YhbY is a small RNA-binding protein from Gammaproteobacteria that takes part in ribosome assembly. The site considered here combines helical surface, strand and loop, and the binder was a nanobody of 125 residues.

Target sequence: MTATAKPLSEKQKKHLRGLAHALAPVSHLGNAGVTDAFLAELETTLAHHELIKLKVLAPDRTQRDTTIETLVERTGAIVITRIGNIAVLYRPNPGGPQLELPEN

Starting nanobody: QVQLVESGGGSVQAGGSLRLSCAASGRTFSIFEMAWFRQAPGKERENVAVILLEGDYTYYAESVKGRFTISRDNAKNTVYLQMNSLKPEDTAVYYCAALVSRHGISRRAEGYDYWGQGTQVTVSS

Predicted starting complex, target first:
Amino acid sequence: MTATAKPLSEKQKKHLRGLAHALAPVSHLGNAGVTDAFLAELETTLAHHELIKLKVLAPDRTQRDTTIETLVERTGAIVITRIGNIAVLYRPNPGGPQLELPEN
Amino acid sequence: QVQLVESGGGSVQAGGSLRLSCAASGRTFSIFEMAWFRQAPGKERENVAVILLEGDYTYYAESVKGRFTISRDNAKNTVYLQMNSLKPEDTAVYYCAALVSRHGISRRAEGYDYWGQGTQVTVSS
């Protein structure tokens, strides 16, 4: 069950992938894992920018995938795409999205 | 270090048009996005429009959609705000702002690194 707004259309996802191309990763998540301190920072960053790149460094692919799933569960963000160790995350502000998306 | 200089402000009757310019100088290659903000007397500074200097992203505040257009001329390091169908409630000091960080797109004033001095726009009934 999701508590988020309408699912993104493929057109909207494509738009977000295009915007993300120009972005630099805001931070990286290392071997310490998903700590409360990291989540607090990530929440602030998502509220401010809505669309971000996050570098997820993990010993192997399984741990990287698990870490990304944990981030999704804890923040409610949508994974727009993954490129190697980078996850592109999007979470629109619940009171009104700051990024303008194309109409469906 | 980036310097921003606004121009084009002035007085106009309701229904009129003005075009604001913001010329950037200094390390302009570092600018990721530019924006116009405005501040009316007694109000908080608010975002009016945003433009990325790479790609095709623009944003407009709901109160100005359809009336204002943000654009850029990268060869001149200049961003414009074309303001049509002006209303008395558009009266404000308009500020140009630049953001150099590529961590994300921002509409919040506190996210912007460099600011112009502002140019007054006055719209009379």

Residues are numbered sequentially along each chain, with no antibody numbering scheme. All structures and effects on binding below came from computational prediction, and none was measured.

On the target, the site took in helix residues H15, L19, A22, T45 and A47 to H49, strand residues L51 and I52, and loop residues including L23, A24, V26 and Q98 to E100. The nanobody met it mainly through CDR3, with help from CDR1, CDR2 and a salt bridge between framework K65 and target E100. Each candidate carried replacements in the nanobody and was compared with the running best, initially the starting design.

## Candidate 1: Y59L and H103V

Y59 in CDR2 only grazed target Q98 and E100, while H103 in CDR3 rested against target V26. With leucine and valine in their places, predicted affinity rose sharply, and this became the running best.

L59 packed against target L99 and E100, V103 kept the V26 contact, and binder Y57 gained a contact with target H15. Both new side chains plausibly suited their aliphatic partners, though their separate contributions were unknown.

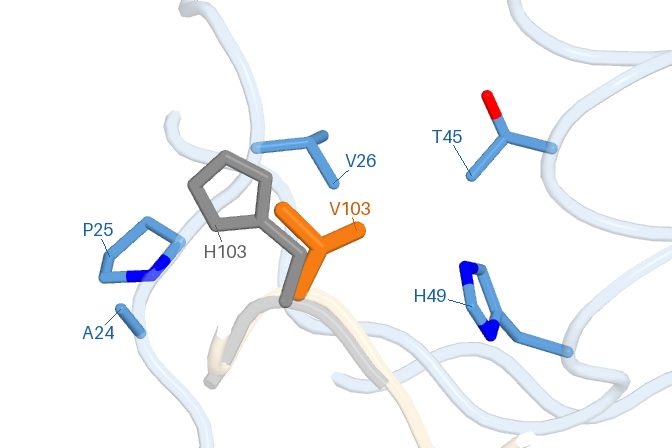
H103V near target V26, T45 and H49, with the old side chain in gray, the new one in orange and target residues in blue. Throughout, dashed lines are the polar contacts of just the one model drawn; the text goes by what most predictions agree on, which may be fewer bonds.

## Candidate 2: V103L

Leucine added one carbon to V103, the binder's contact with target V26. The candidate was far inferior by the score.

L103 still touched V26, so the contacts did not explain the drop. Valine's compact shape, branched next to the backbone, may have suited the loop better.

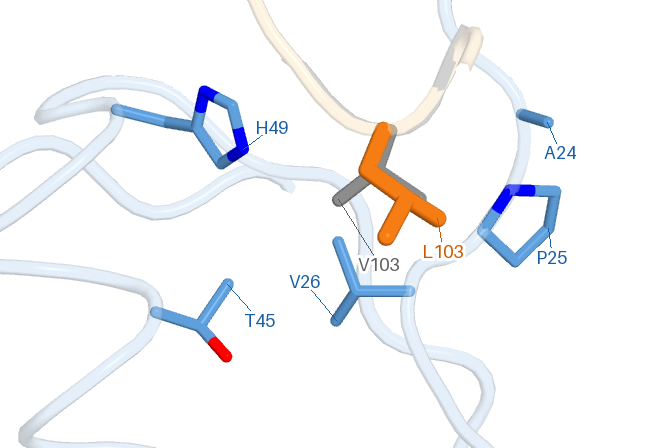
V103L beside target A24, V26, T45 and H49.

## Candidate 3: Y57F and I105F

Y57 in CDR2 lay against target H15 and L19 and hydrogen-bonded to the E100 backbone. I105 in CDR3 touched target L19 and L99, with a backbone hydrogen bond to H49. Changing both to phenylalanine was strongly disfavored by the calculation.

No reliable binding pose emerged. The missing hydroxyl at 57, the bulkier ring at 105, or both could have been responsible.

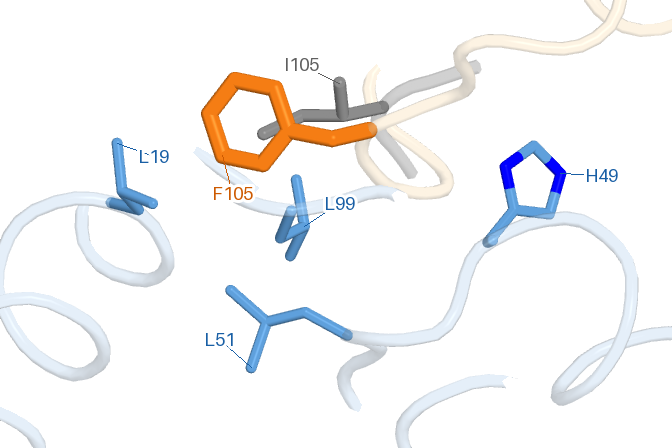
I105F among target L19, H49, L51 and L99.

## Candidate 4: S106T, R107K and R108S

In CDR3, S106 hydrogen-bonded to target H48, R107 lay along Q98 and bonded to its backbone, and R108 lay on H48 and bonded to the A47 backbone. The triple replacement underperformed badly in silico.

T106 bonded to the H48 backbone and touched H49, but K107 kept only its packing on Q98, and S108 hardly reached the target. Binder E110 gained contact with H48, and the backbone bond to H49 moved from I105 to G104. These gains probably could not offset the arginines' lost hydrogen bonds.

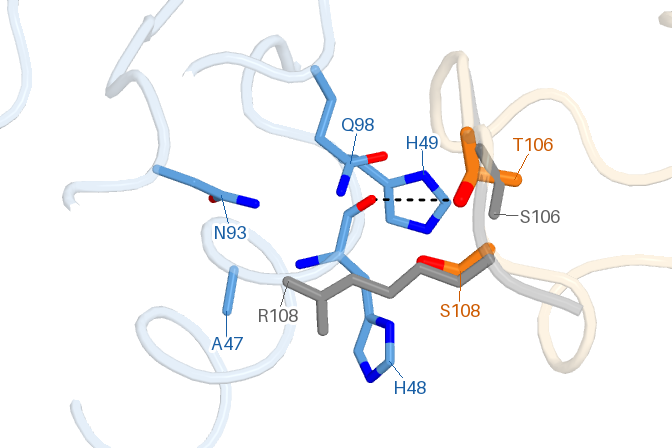
S106T and R108S near target A47, H48, H49 and Q98.

## Candidate 5: R107Y

Tyrosine replaced R107, which both packed against and hydrogen-bonded to target Q98. Predicted affinity fell steeply.

The model could not place the binder with confidence. A rigid ring presumably could not reproduce arginine's flexible reach and hydrogen-bond donors.

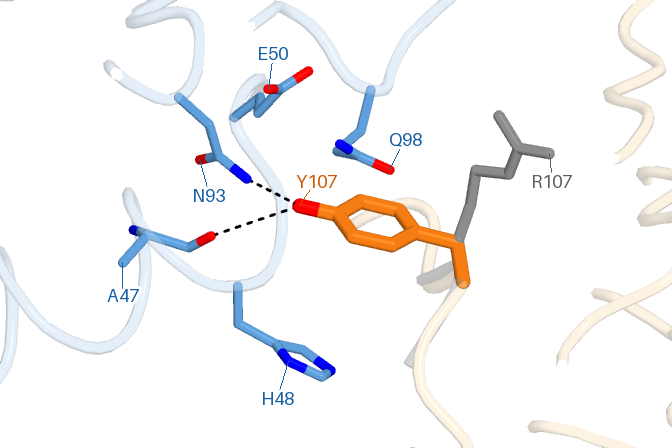
R107Y with target H48, E50, N93 and Q98.

## Candidate 6: L59F, V103E and G111A

L59 contacted target L99 and E100, V103 contacted V26, and G111 in CDR3 brushed H48. Together, their replacements were expected to reduce affinity.

F59 additionally reached target L19, E103 kept V26 and hydrogen-bonded to S27, and binder Y57 picked up target G18. However, A111 had no lasting contact, and Y57, S106 and R108 lost their hydrogen bonds to E100, H48 and A47, respectively. The new contacts seemed to come at the expense of established ones.

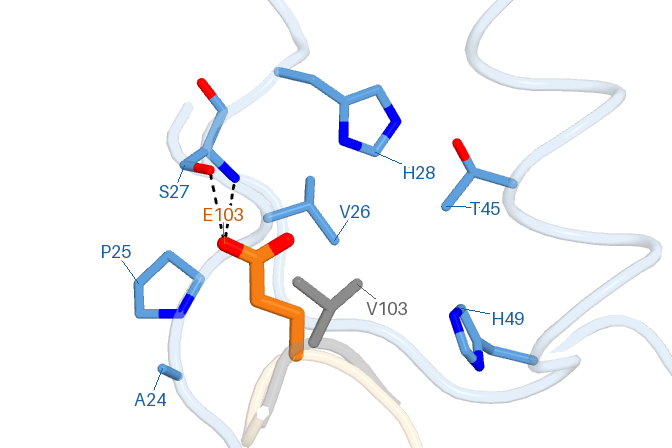
V103E near target V26, S27 and H28.

## Candidate 7: I105T and E110H

I105 sat against target L19 and L99, while E110 in CDR3 only skimmed H48. The candidate with threonine and histidine there was inferior by a wide margin in the score.

Its pose was uncertain. Threonine is smaller and more polar than isoleucine and likely made a poor partner for the leucines, although E110H may also have contributed.

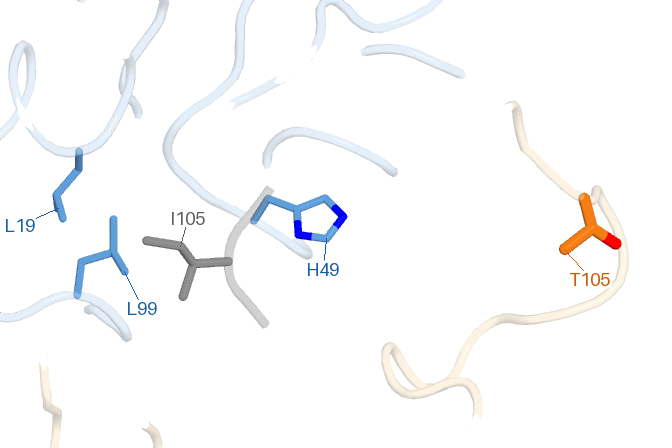
I105T overlaid on the earlier design's pose, with target L19, H49 and L99.

## Candidate 8: V103M

Long, flexible methionine took the place of V103 against target V26. It underperformed in silico.

The V26 contact remained, as it had with leucine. Both results suggested a preference for a short side chain, with methionine's flexibility perhaps explaining its milder penalty.

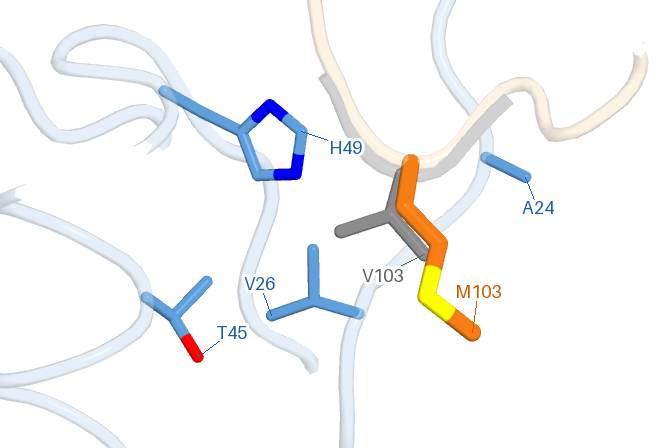
V103M beside target A24, V26, T45 and H49.

## Candidate 9: L52S, G104E and R108Y

L52 in CDR2 lightly touched target L19, G104 in CDR3 sat at the edge of L23, H49 and L51, and R108 engaged A47 and H48. The calculation heavily disfavored this set of replacements.

No dependable pose was found. Putting a charge near the target's leucines and removing the arginine were both plausible causes, but neither could be separated from L52S.

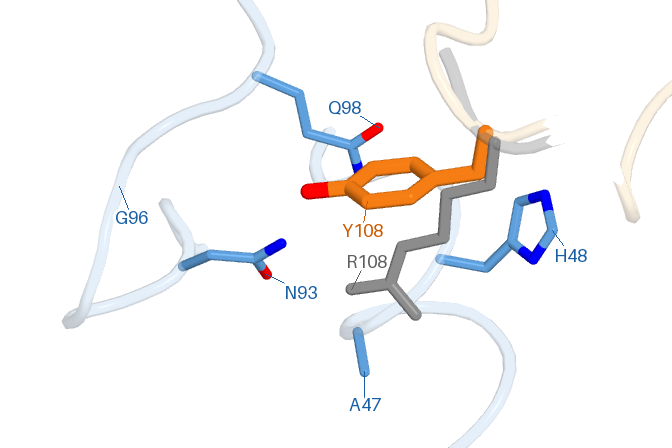
R108Y overlaid on the earlier design's pose, with target A47, H48 and Q98.

## Candidate 10: I105Q

Glutamine alone replaced I105, the binder's contact with both target L19 and L99. This was expected to reduce affinity greatly.

The complex no longer had a well-defined pose. A polar amide was probably a poor substitute for hydrocarbon against those leucines.

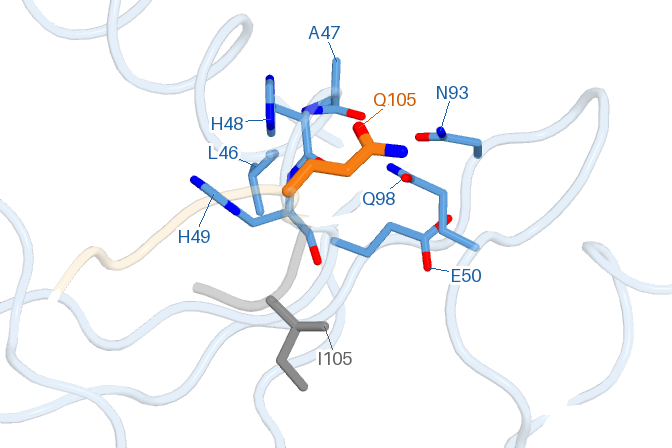
I105Q overlaid on the earlier design's pose, with target H48, H49 and Q98.

## Candidate 11: G104R and R107K

G104 made glancing contact with target L23, H49 and L51, and R107 held Q98. With arginine at 104 and lysine at 107, predicted affinity dropped a long way.

The binder's placement was unreliable. Lysine at 107 had still allowed a pose in candidate 4, which hinted at limited room at 104, though the accompanying replacements differed.

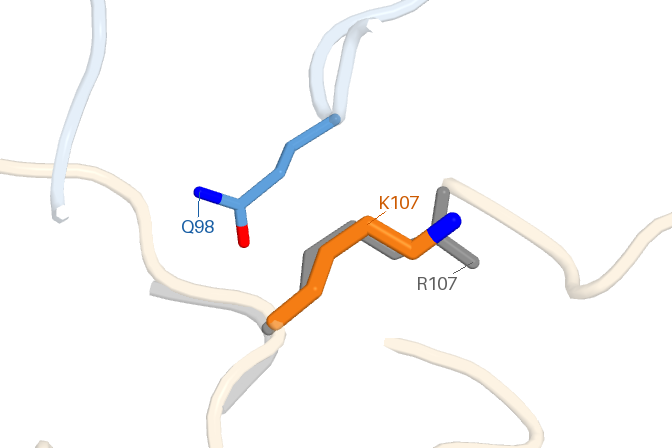
R107K overlaid on the earlier design's pose, with target Q98.

## Candidate 12: I105R and S106E

Charged residues replaced I105, next to target L19 and L99, and S106, the hydrogen-bond partner of target H48. The pair greatly underperformed in silico.

The prediction did not settle on a trustworthy pose. Arginine likely clashed with the nonpolar character of the leucine patch, and glutamate may have been too long for serine's role.

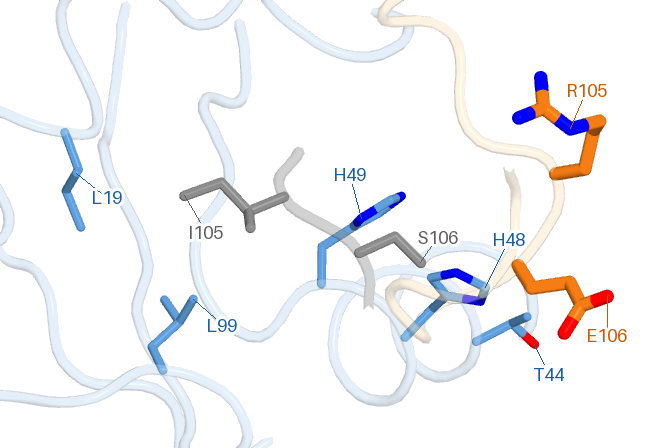
I105R and S106E overlaid on the earlier design's pose, with target L19, H48, H49 and L99.

## Candidate 13: F32A, L52Q and Y57F

F32 in CDR1 covered target A22 and L23, L52 grazed L19, and Y57 engaged H15, L19 and E100. Replacing them together gave a design far inferior by the score.

No convincing pose resulted. Losing a ring, a nonpolar side chain and a hydroxyl at once may have loosened the hold on this helix.

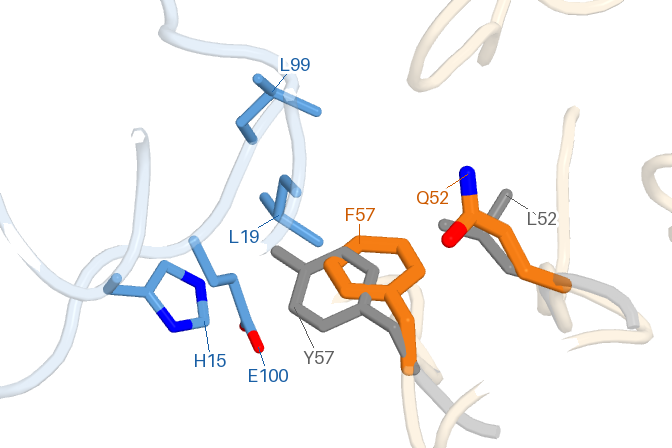
Y57F and L52Q overlaid on the earlier design's pose, with target H15, L19, L99 and E100.

## Candidate 14: F32S

Serine alone replaced F32, whose ring lay on target A22 and L23. Predicted affinity fell markedly.

The pose again became uncertain. Serine, like alanine in the previous candidate, was presumably too small to cover this nonpolar surface.

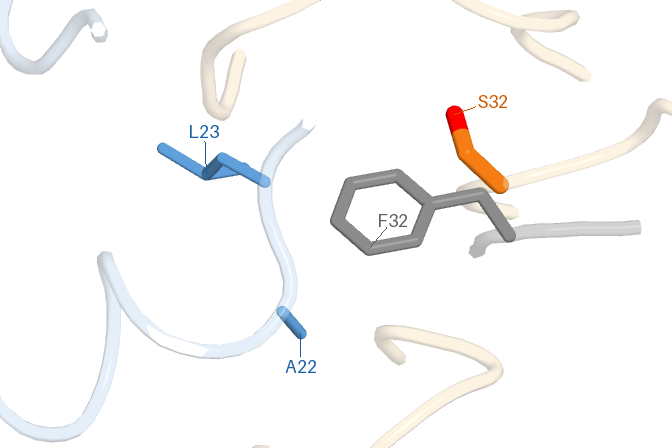
F32S next to target A22 and L23.

## Candidate 15: Y57F

This replacement removed just the hydroxyl from Y57, which touched target H15 and L19 and bonded to the E100 backbone. It was disfavored by the calculation.

F57 kept only L19, and binder L59 lost target L99. The hydroxyl apparently helped position CDR2. The penalty was milder than in candidates 3 and 13, suggesting that their other replacements had added costs.

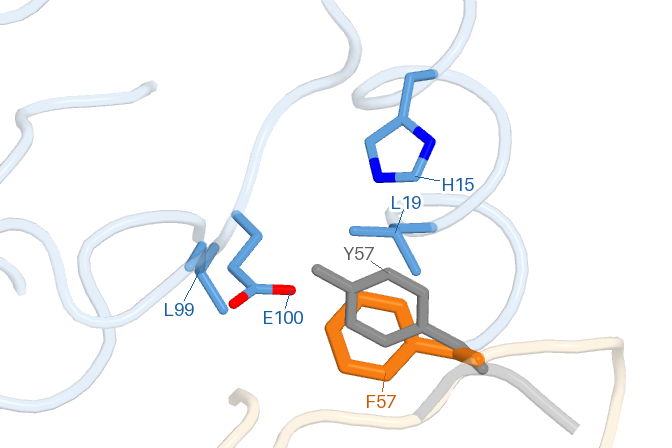
Y57F with target H15, L19, L99 and E100.

## Candidate 16: R102V

R102 in CDR3 formed a backbone-to-backbone hydrogen bond with target A24. Valine here was expected to reduce affinity substantially.

No pose could be assigned with confidence. Valine can make the same backbone bond, so the side chain probably mattered too, whether by shaping the loop or by reaching the target A22 backbone, to which R102 had bonded in the starting design.

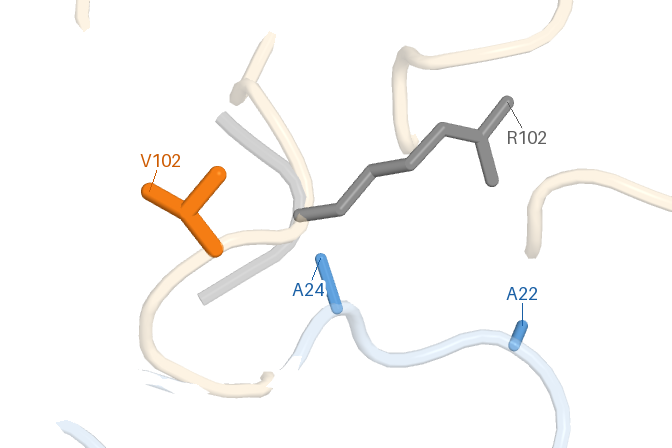
R102V near target A22 and A24.

## Candidate 17: F29S

F29 in CDR1 had no persistent contact with the target. The serine version outperformed the running best in silico and took its place.

S29 did not contact the target either, but binder G104 gained a backbone hydrogen bond to target H49. The effect was presumably indirect, perhaps a shift in how the loops settled.

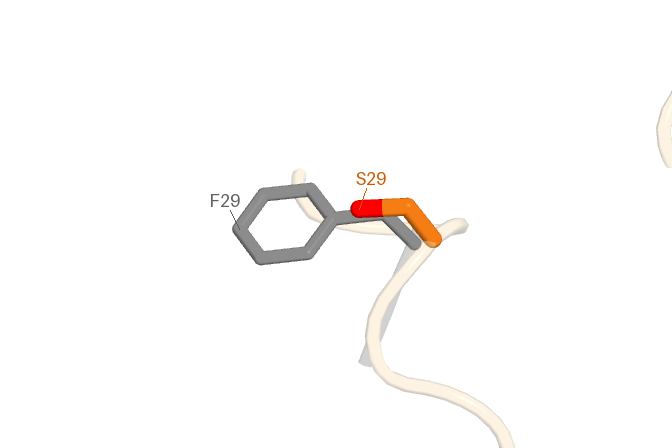
F29S, with no target residue close enough to be drawn.

## Candidate 18: E33L, L52F and L53W

E33 in CDR1 and L53 in CDR2 made no steady target contact, and L52 only brushed target L19. The combination was superior by the score and became the running best.

F52 packed against L19, while L33 and W53 stayed off the target. The larger ring may have filled space beside L19, but the other replacements could also have helped by supporting the loops.

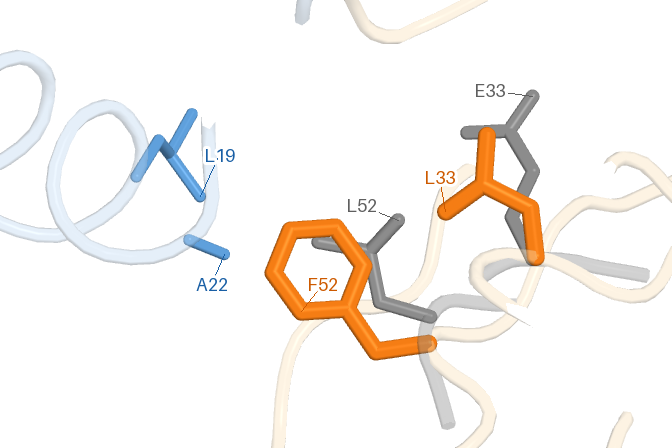
L52F and E33L near target L19 and A22.

## What the target wants from a binder

The last candidate was the best overall, with a confidently modelled interface and predicted affinity far above the start. It carried F29S, E33L, L52F, L53W, Y59L and H103V.

Final nanobody: QVQLVESGGGSVQAGGSLRLSCAASGRTSSIFLMAWFRQAPGKERENVAVIFWEGDYTLYAESVKGRFTISRDNAKNTVYLQMNSLKPEDTAVYYCAALVSRVGISRRAEGYDYWGQGTQVTVSS

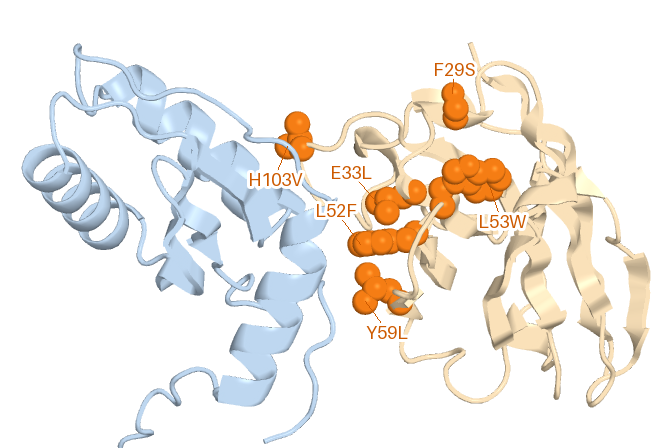
The final complex, with the target in pale blue, the binder in pale orange and side chains that differ from the start as orange spheres.

The predictions favored nonpolar cover for the target's exposed hydrophobic residues. Binder F32 supplied a ring for A22 and L23, I105 a branched aliphatic chain for L19 and L99, and V103 a compact partner for V26. F52 on L19 and L59 on L99 and E100 extended that cover, though each was tested only alongside other replacements.

Around these contacts, the calculations favored hydrogen bonds, mostly to the target's backbone: binder Y57 to E100, R102 to A22 and A24, R107 to Q98, and R108 to A47. The backbone of binder G104 and I105 bonded to H49, small polar S106 bonded to H48, and K65 kept its salt bridge with E100.

The predictions argued against shrinking F32, lengthening V103, making position 105 polar, removing the Y57 hydroxyl, or giving up R102 or R107. Large charged residues at 104, a ring at 105 and replacements of R108 also fared poorly, but only in combinations, so those cautions are less certain.